Shaping a nanobody against the toxin CcdB

The surface covered by the starting nanobody was a patch of strands and loops on the toxin CcdB from Henriciella, with greasy side chains lying beside an acidic loop. Nothing here was measured; every structure and every effect on binding was predicted.

The target sequence: MDERFAVHEISDDPEQLIVLLQYPRVDTGPAVLVAPLLADKILRPIPPVTIDVVVRDKSFILATHQLSAFPKQLIGRRVGSLIDHEYDIQRALSRLFSGN

The starting binder: QVQLVESGGGLVQAGGSLRLSCAASGSSIRYKPVGWYRQAPGKQRELVAAIFFADWTNYADSVKGRFTISRDNAKNTVYLQMNSLKPGDTAVYYCNLASSGPDSGSSYWGQGTQVTVSS

Numbering runs sequentially along each chain, without an antibody scheme. Each round was built on the best design so far, the incumbent, and compared with it. Substituted residues always belong to the binder, and the partners they touch to the target.

We began with F52L/F53L/D103K/S104H. In CDR2, Phe52 lay against Leu38, Ile42, Leu43 and Gln66, and Phe53 against Ile18, Val34, Pro36, Ser68 and Phe70; Asp103 and Ser104 in CDR3 grazed Lys58. Afterwards, the binder was predicted to bind far more loosely. Lys103 reached Glu15 and His104 met Lys58, but Leu52 lost Leu43, and Leu53 kept only Pro36 and Phe70. Leucine may cover this surface less well than a ring.

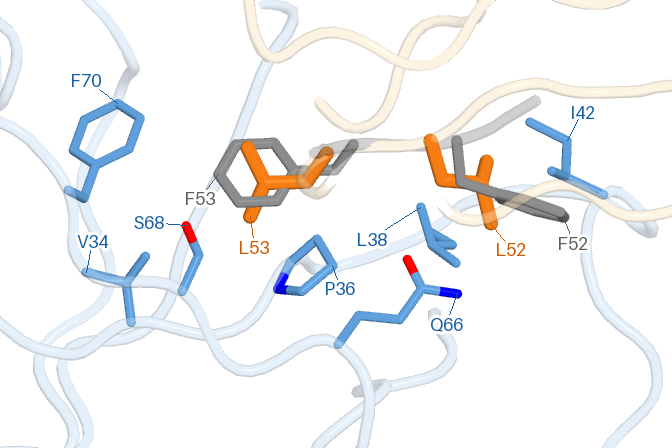
F53L and F52L near target Pro36, Leu38 and Phe70, with old side chains gray, new ones orange and target residues blue. In every panel, a dashed line is a polar contact in that particular model; the discussion ignores those that don't recur across predictions.

Next came S100V. Ser100 hydrogen-bonded to Gln16 and the backbones of Glu15, Leu17 and Leu37, and touched Phe60. With valine present, the hold was predicted to loosen. Val100 rested on Gln16, Leu38 and Ala39 without those bonds, and in this setting the packing apparently did not repay their loss.

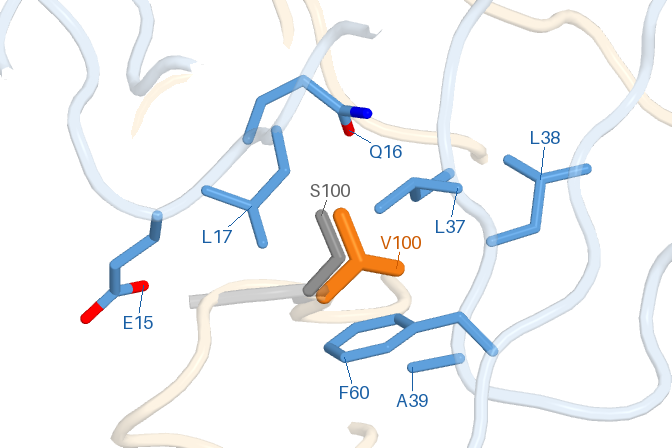
S100V among target Glu15, Leu17, Leu37 and Leu38.

Round three was S27L/A50Y/A54G/S99T. Ser27 hydrogen-bonded to Glu15 and Ser99 to its backbone, while Ala50 touched Ile42 and Ala54 brushed Ser68. Predicted binding was reduced. Tyr50 kept Ile42 and Gly54 lost contact, while Leu27 and Thr99 merely leaned on Glu15. The binder's Lys32 also lost its salt bridge to that glutamate, so thinner polar contact may have contributed.

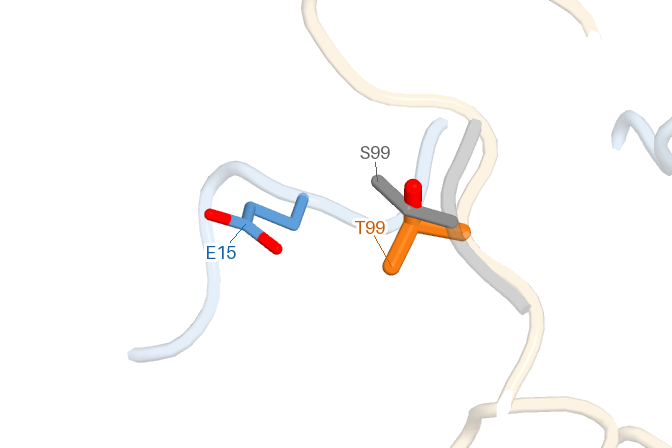
S99T beside target Glu15.

G101R replaced a glycine that made a backbone-to-backbone hydrogen bond with Glu15. The modelled interaction kept about the incumbent's strength. Arg101 packed against Glu15 instead, perhaps an even trade, and was not retained.

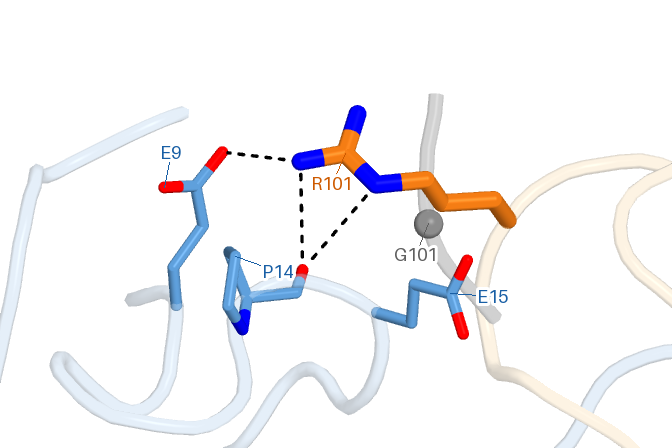
G101R near target Glu9, Pro14 and Glu15.

Then came Y31N/A54M/G101N/P102M. Tyr31 in CDR1 covered Ile10, Asp13, Gln16 and Phe70, Ala54 brushed Ser68, and the backbones of Gly101 and Pro102 bonded to Glu15 and Lys58, respectively. The set was predicted to be roughly neutral, so the incumbent stayed. Asn31 gave up Phe70 but hydrogen-bonded to Asp13, Met54 reached Phe70, Asn101 touched Glu15, and Met102 spread over a patch including Leu17, Phe60 and Val79. New packing may have offset the lost backbone bonds.

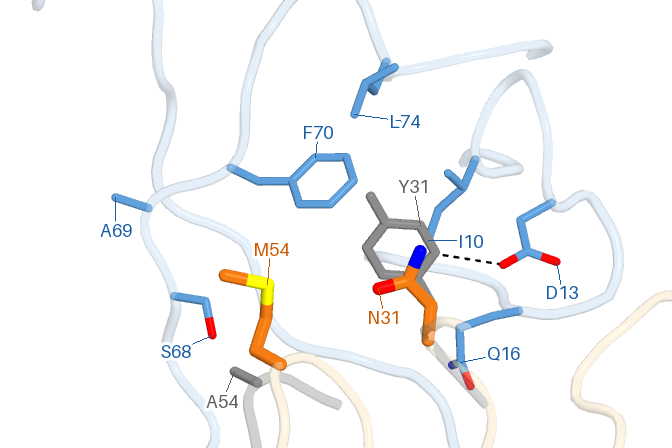
Y31N and A54M near target Asp13, Ser68 and Phe70.

F52V/S99R/P102E/S104D altered the ring on Leu38 and Ile42, the serine bonded to Glu15, and two residues beside Lys58. The resulting binder was expected to bind much more loosely. It could not be placed reliably on the target, leaving no contacts to explain why.

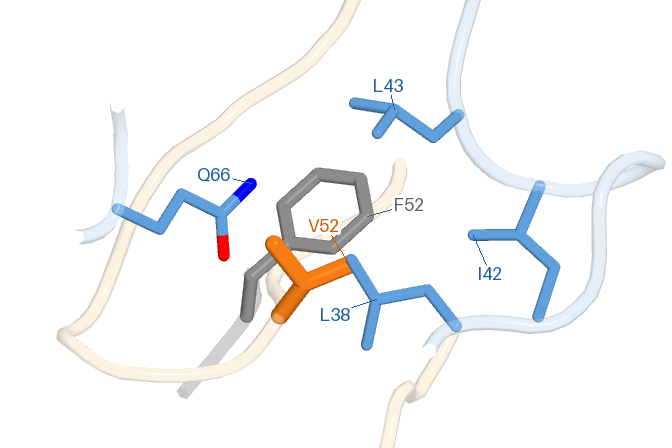
F52V with target Leu38, Ile42, Leu43 and Gln66.

In S28A/Y31D/F53Y/D103E, the outgoing Tyr31 and Phe53 both rested on Phe70, while Ser28 grazed Asp13 and Asp103 grazed Lys58. With these substitutions, the hold was expected to loosen greatly. No trustworthy complex emerged. Conceivably Asp31 was repelled by Asp13, or the hydroxyl of Tyr53 suited its greasy surroundings poorly.

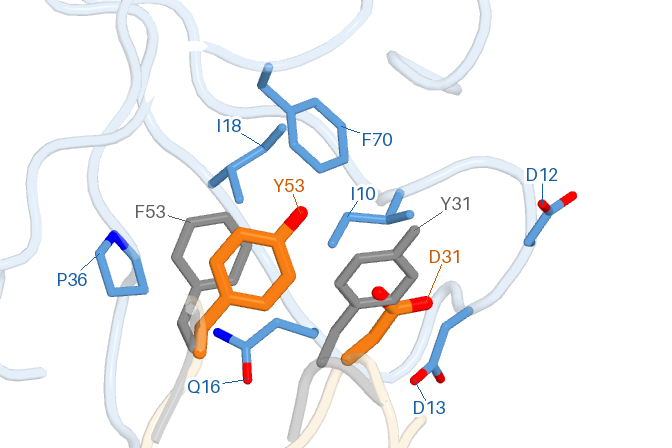
F53Y and Y31D laid onto the earlier design's pose, near target Asp13, Ile18 and Phe70.

S27Q/A50F/N58S/Y108I replaced Ser27 and Tyr108, both hydrogen-bonded to Glu15, along with Ala50 on Ile42 and Asn58 at the edge of Leu43. Computed binding was sharply reduced. The binder's position was uncertain, so lost bonds to Glu15 are only a possible cause.

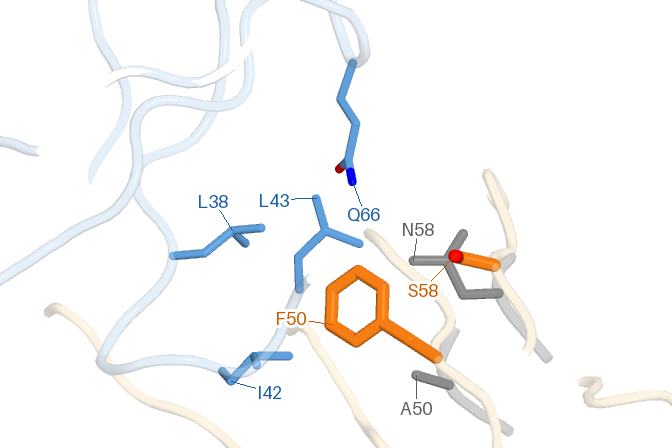
A50F and N58S near target Ile42 and Leu43.

Round nine tried P102S, at the proline whose backbone bonded to Lys58. The predicted interaction held about level with the incumbent's. Ser102 hydrogen-bonded to Glu9 and Arg56 instead, apparently a fair exchange, and the starting design remained in place.

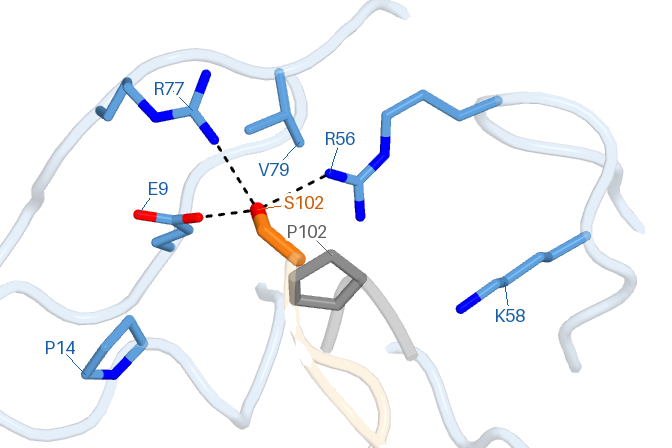
P102S near target Glu9, Arg56 and Lys58.

S99V/S100V/G101R/G105S rewrote the three CDR3 residues bonded to the backbone of Glu15, plus Gly105, which had no steady partner. The combination was predicted to be beneficial and became the incumbent. Val99 packed on Glu15, Arg101 formed a salt bridge with it, and Ser105 grazed Ala39. Val100 preserved the backbone bond to Glu15 while nestling against Leu17, Leu38, Ala39 and Phe60. Neither S100V nor G101R had helped alone, which suggests that their neighbors influenced how the loop sat.

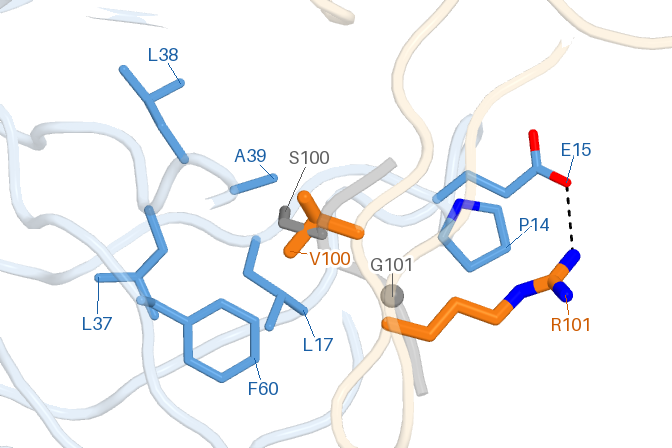
S100V and G101R near target Glu15, Leu17 and Phe60.

R30K changed a CDR1 arginine with no lasting target contact. Afterwards, the binder was predicted to bind about as before. Lys30 found no partner either, which probably explains the indifference, and was not kept.

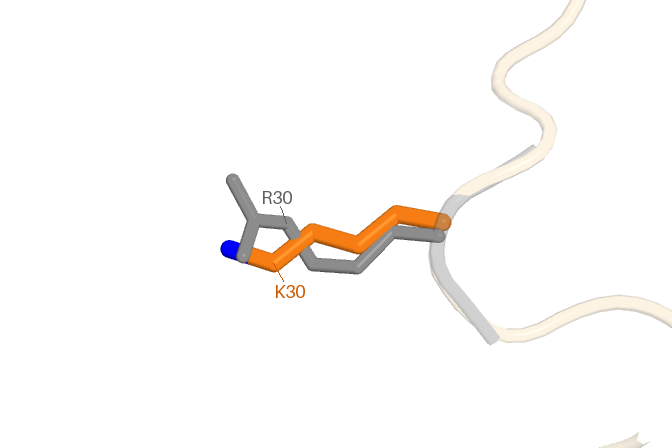
R30K, with no target residue close enough to be drawn.

Next was F52Y/V99L/V100T/P102S. Phe52 sat on Leu38 and Ile42, Val99 on Glu15, Val100 in its hydrophobic niche, and Pro102 now on Leu17, Arg56 and Val79. With these in place, the modelled hold loosened. Tyr52, Thr100 and Ser102 made new hydrogen bonds to Ile42, Leu17 and Arg56, respectively, and Leu99 stayed on Glu15. But packing against Leu17 and Leu38 thinned, perhaps costing more than the bonds returned.

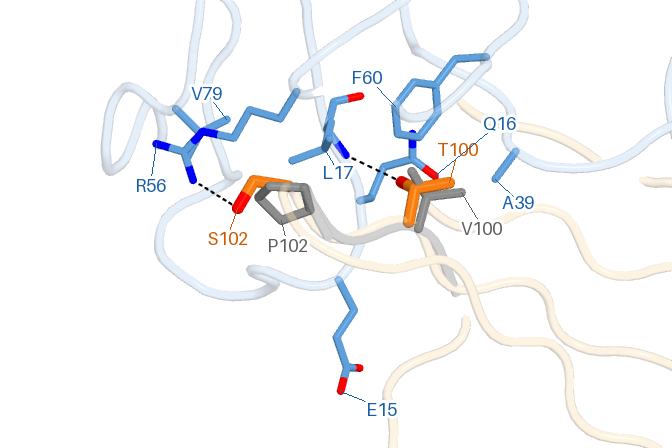
V100T and P102S near target Leu17, Arg56 and Val79.

In P33A/P102S/S104G, the outgoing Pro33 skimmed Gln16, Leu38 and Ile42, Pro102 touched Leu17, Arg56 and Val79, and Ser104 had no steady contact. Predicted binding improved, and all three were carried forward. Ala33 settled on Ile42, Ser102 hydrogen-bonded to Arg56, and Gly104 brushed Lys58 and Phe60. The binder's Val100 traded Ala39 for Leu37. More pliable loops may have seated better, though no single substitution can claim the gain.

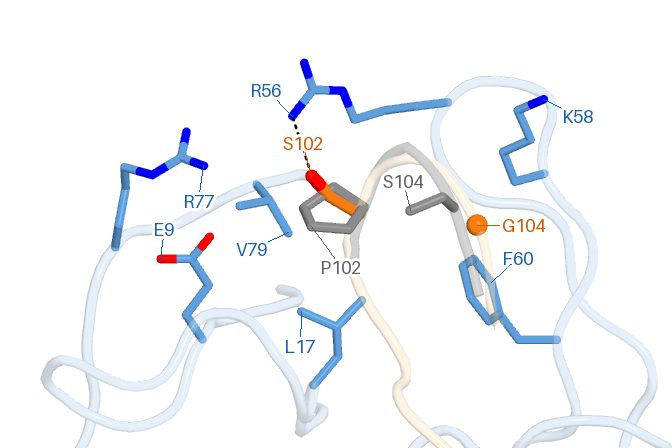
P102S and S104G near target Arg56, Lys58 and Phe60.

W56L/N58Y/V99Y/V100W replaced Trp56 on Gln66, Asn58 near Leu43, Val99 on Glu15, and Val100, whose backbone now bonded to both Glu15 and Gln16. The computed interaction lost a great deal of strength. No dependable arrangement was found; large rings at 99 and 100 may have been too bulky.

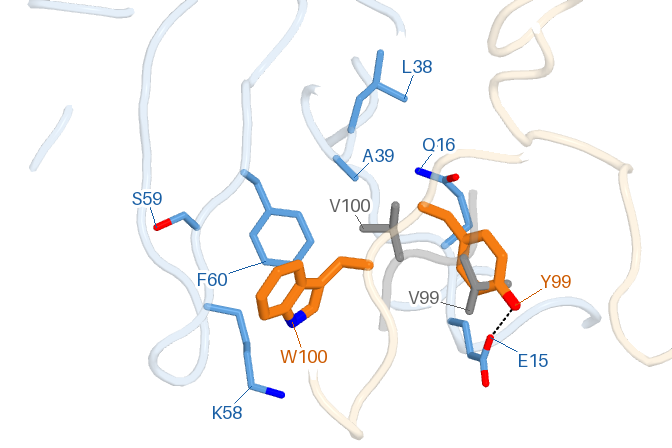
V100W and V99Y near target Glu15, Leu38 and Phe60.

V100L lengthened the valine lying against Leu17, Leu37, Leu38 and Phe60. It was predicted to be strongly detrimental. Leu100 touched only Lys58 and Phe60, and the backbone bonds to Glu15 and Gln16 vanished. Presumably the longer side chain did not fit and displaced the backbone.

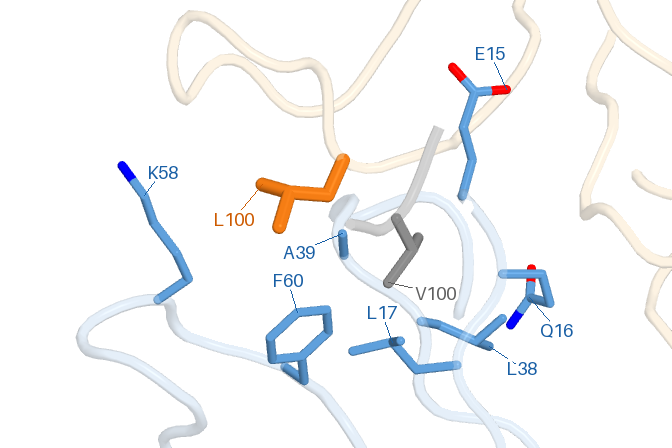
V100L among target Glu15, Leu17, Lys58 and Phe60.

A33E put a charge where alanine had rested on Ile42. The binder was then predicted to bind more tightly, and this design became the incumbent. Glu33 formed a salt bridge with Arg44, the probable source of the gain. Elsewhere, the binder's Trp56 bonded to the backbone of Leu67 and its framework Leu47 met Pro45, although its Phe52 left Ile42 and Leu43.

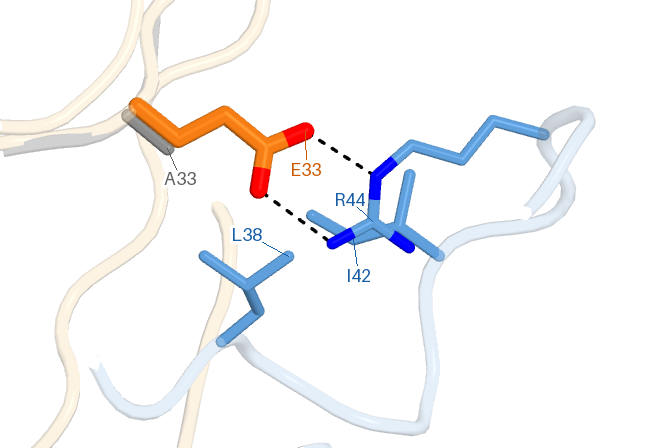
A33E near target Leu38, Ile42 and Arg44.

Then came V100S/R101G/S107D, with Val100 in its niche, Arg101 against Pro14 and Glu15, and Ser107 on Ile42. Given these substitutions, the hold was expected to loosen markedly. Ser100 made additional hydrogen bonds to the target backbone, but Gly101 only skimmed the surface and Asp107 shifted to Lys41. The binder's Lys32 also lost its salt bridge to Glu15. The extra bonds apparently could not make up for the losses.

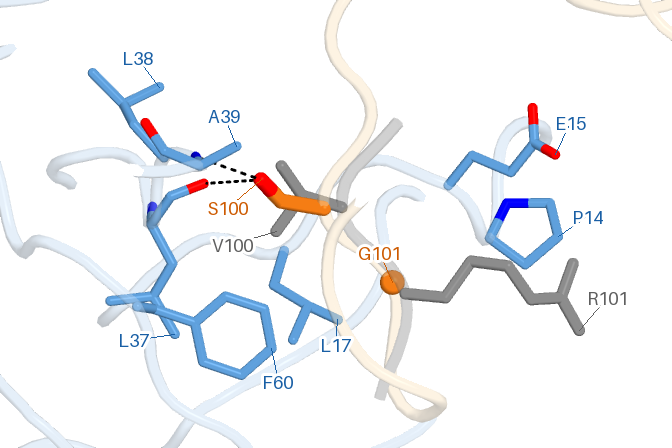
V100S and R101G near target Pro14, Glu15 and Leu37.

V99S restored the original serine where valine packed on Glu15. Predicted binding was greatly reduced. Ser99 scarcely reached Glu15, and the binder's Trp56 lost its bond to Leu67, while its Ser105 lost contact with Phe60. Such scattered effects suggest that valine helped brace the loop.

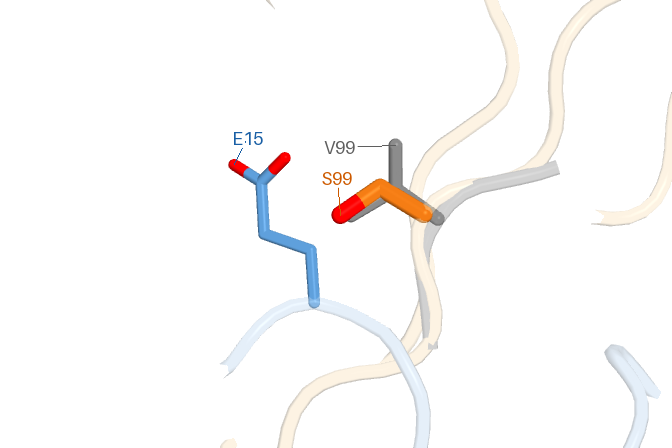
V99S beside target Glu15.

Y31F/K32R/A98G/G104A altered Tyr31 on Ile10, Gln16 and Phe70, Lys32 bridging Asp13 and Glu15, Ala98 skimming Ala39 and Ile42, and Gly104 skimming Lys58 and Phe60. The modelled interaction lost much of the incumbent's strength. Conservative as these substitutions looked, they gave no credible placement, and the cause remained unresolved.

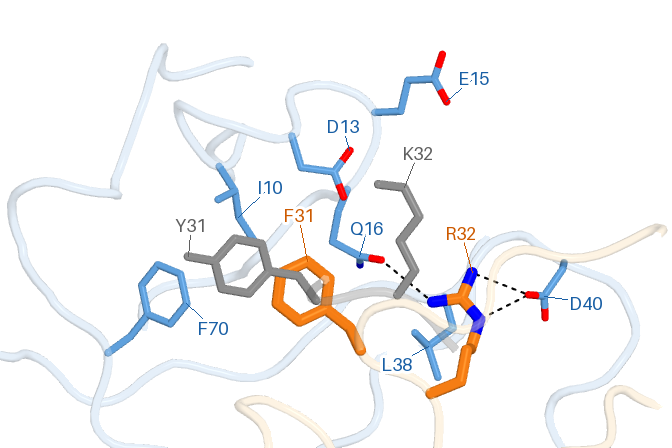
Y31F and K32R near target Asp13, Glu15 and Phe70.

The best design was therefore the one from round sixteen, carrying P33E/S99V/S100V/G101R/P102S/S104G/G105S relative to the start. It was predicted to bind far better than the original, with a confidently modelled interface.

Its sequence: QVQLVESGGGLVQAGGSLRLSCAASGSSIRYKEVGWYRQAPGKQRELVAAIFFADWTNYADSVKGRFTISRDNAKNTVYLQMNSLKPGDTAVYYCNLAVVRSDGSSSYWGQGTQVTVSS

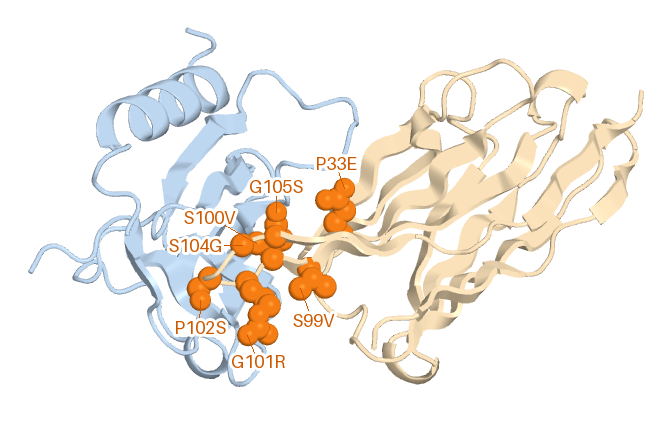
The whole final complex, target pale blue and binder pale orange, with side chains that differ from the start as orange spheres.

So what did this target want? The predictions favored a compact hydrophobic pair in CDR3: valine at 99 against Glu15, and valine at 100 against Leu17, Leu37, Leu38 and Phe60, with its backbone bonded to Glu15 and Gln16. Valine at 100 paid off only alongside other changes to the loop. They also favored complementary charges, with the binder's Glu33 facing Arg44 and its Lys32 and Arg101 facing the acidic loop around Glu15. The binder's aromatic Tyr31, Phe52, Phe53 and Trp56 covered the neighboring surface, though none was tested alone.

The clearest things to avoid, by these predictions, were leucine at 100 and serine at 99 once the loop was remodelled. Sets that shrank the CDR2 rings or stripped polar contacts from the target's Glu15 generally fared poorly too, and extra hydrogen bonds were no guarantee of a gain.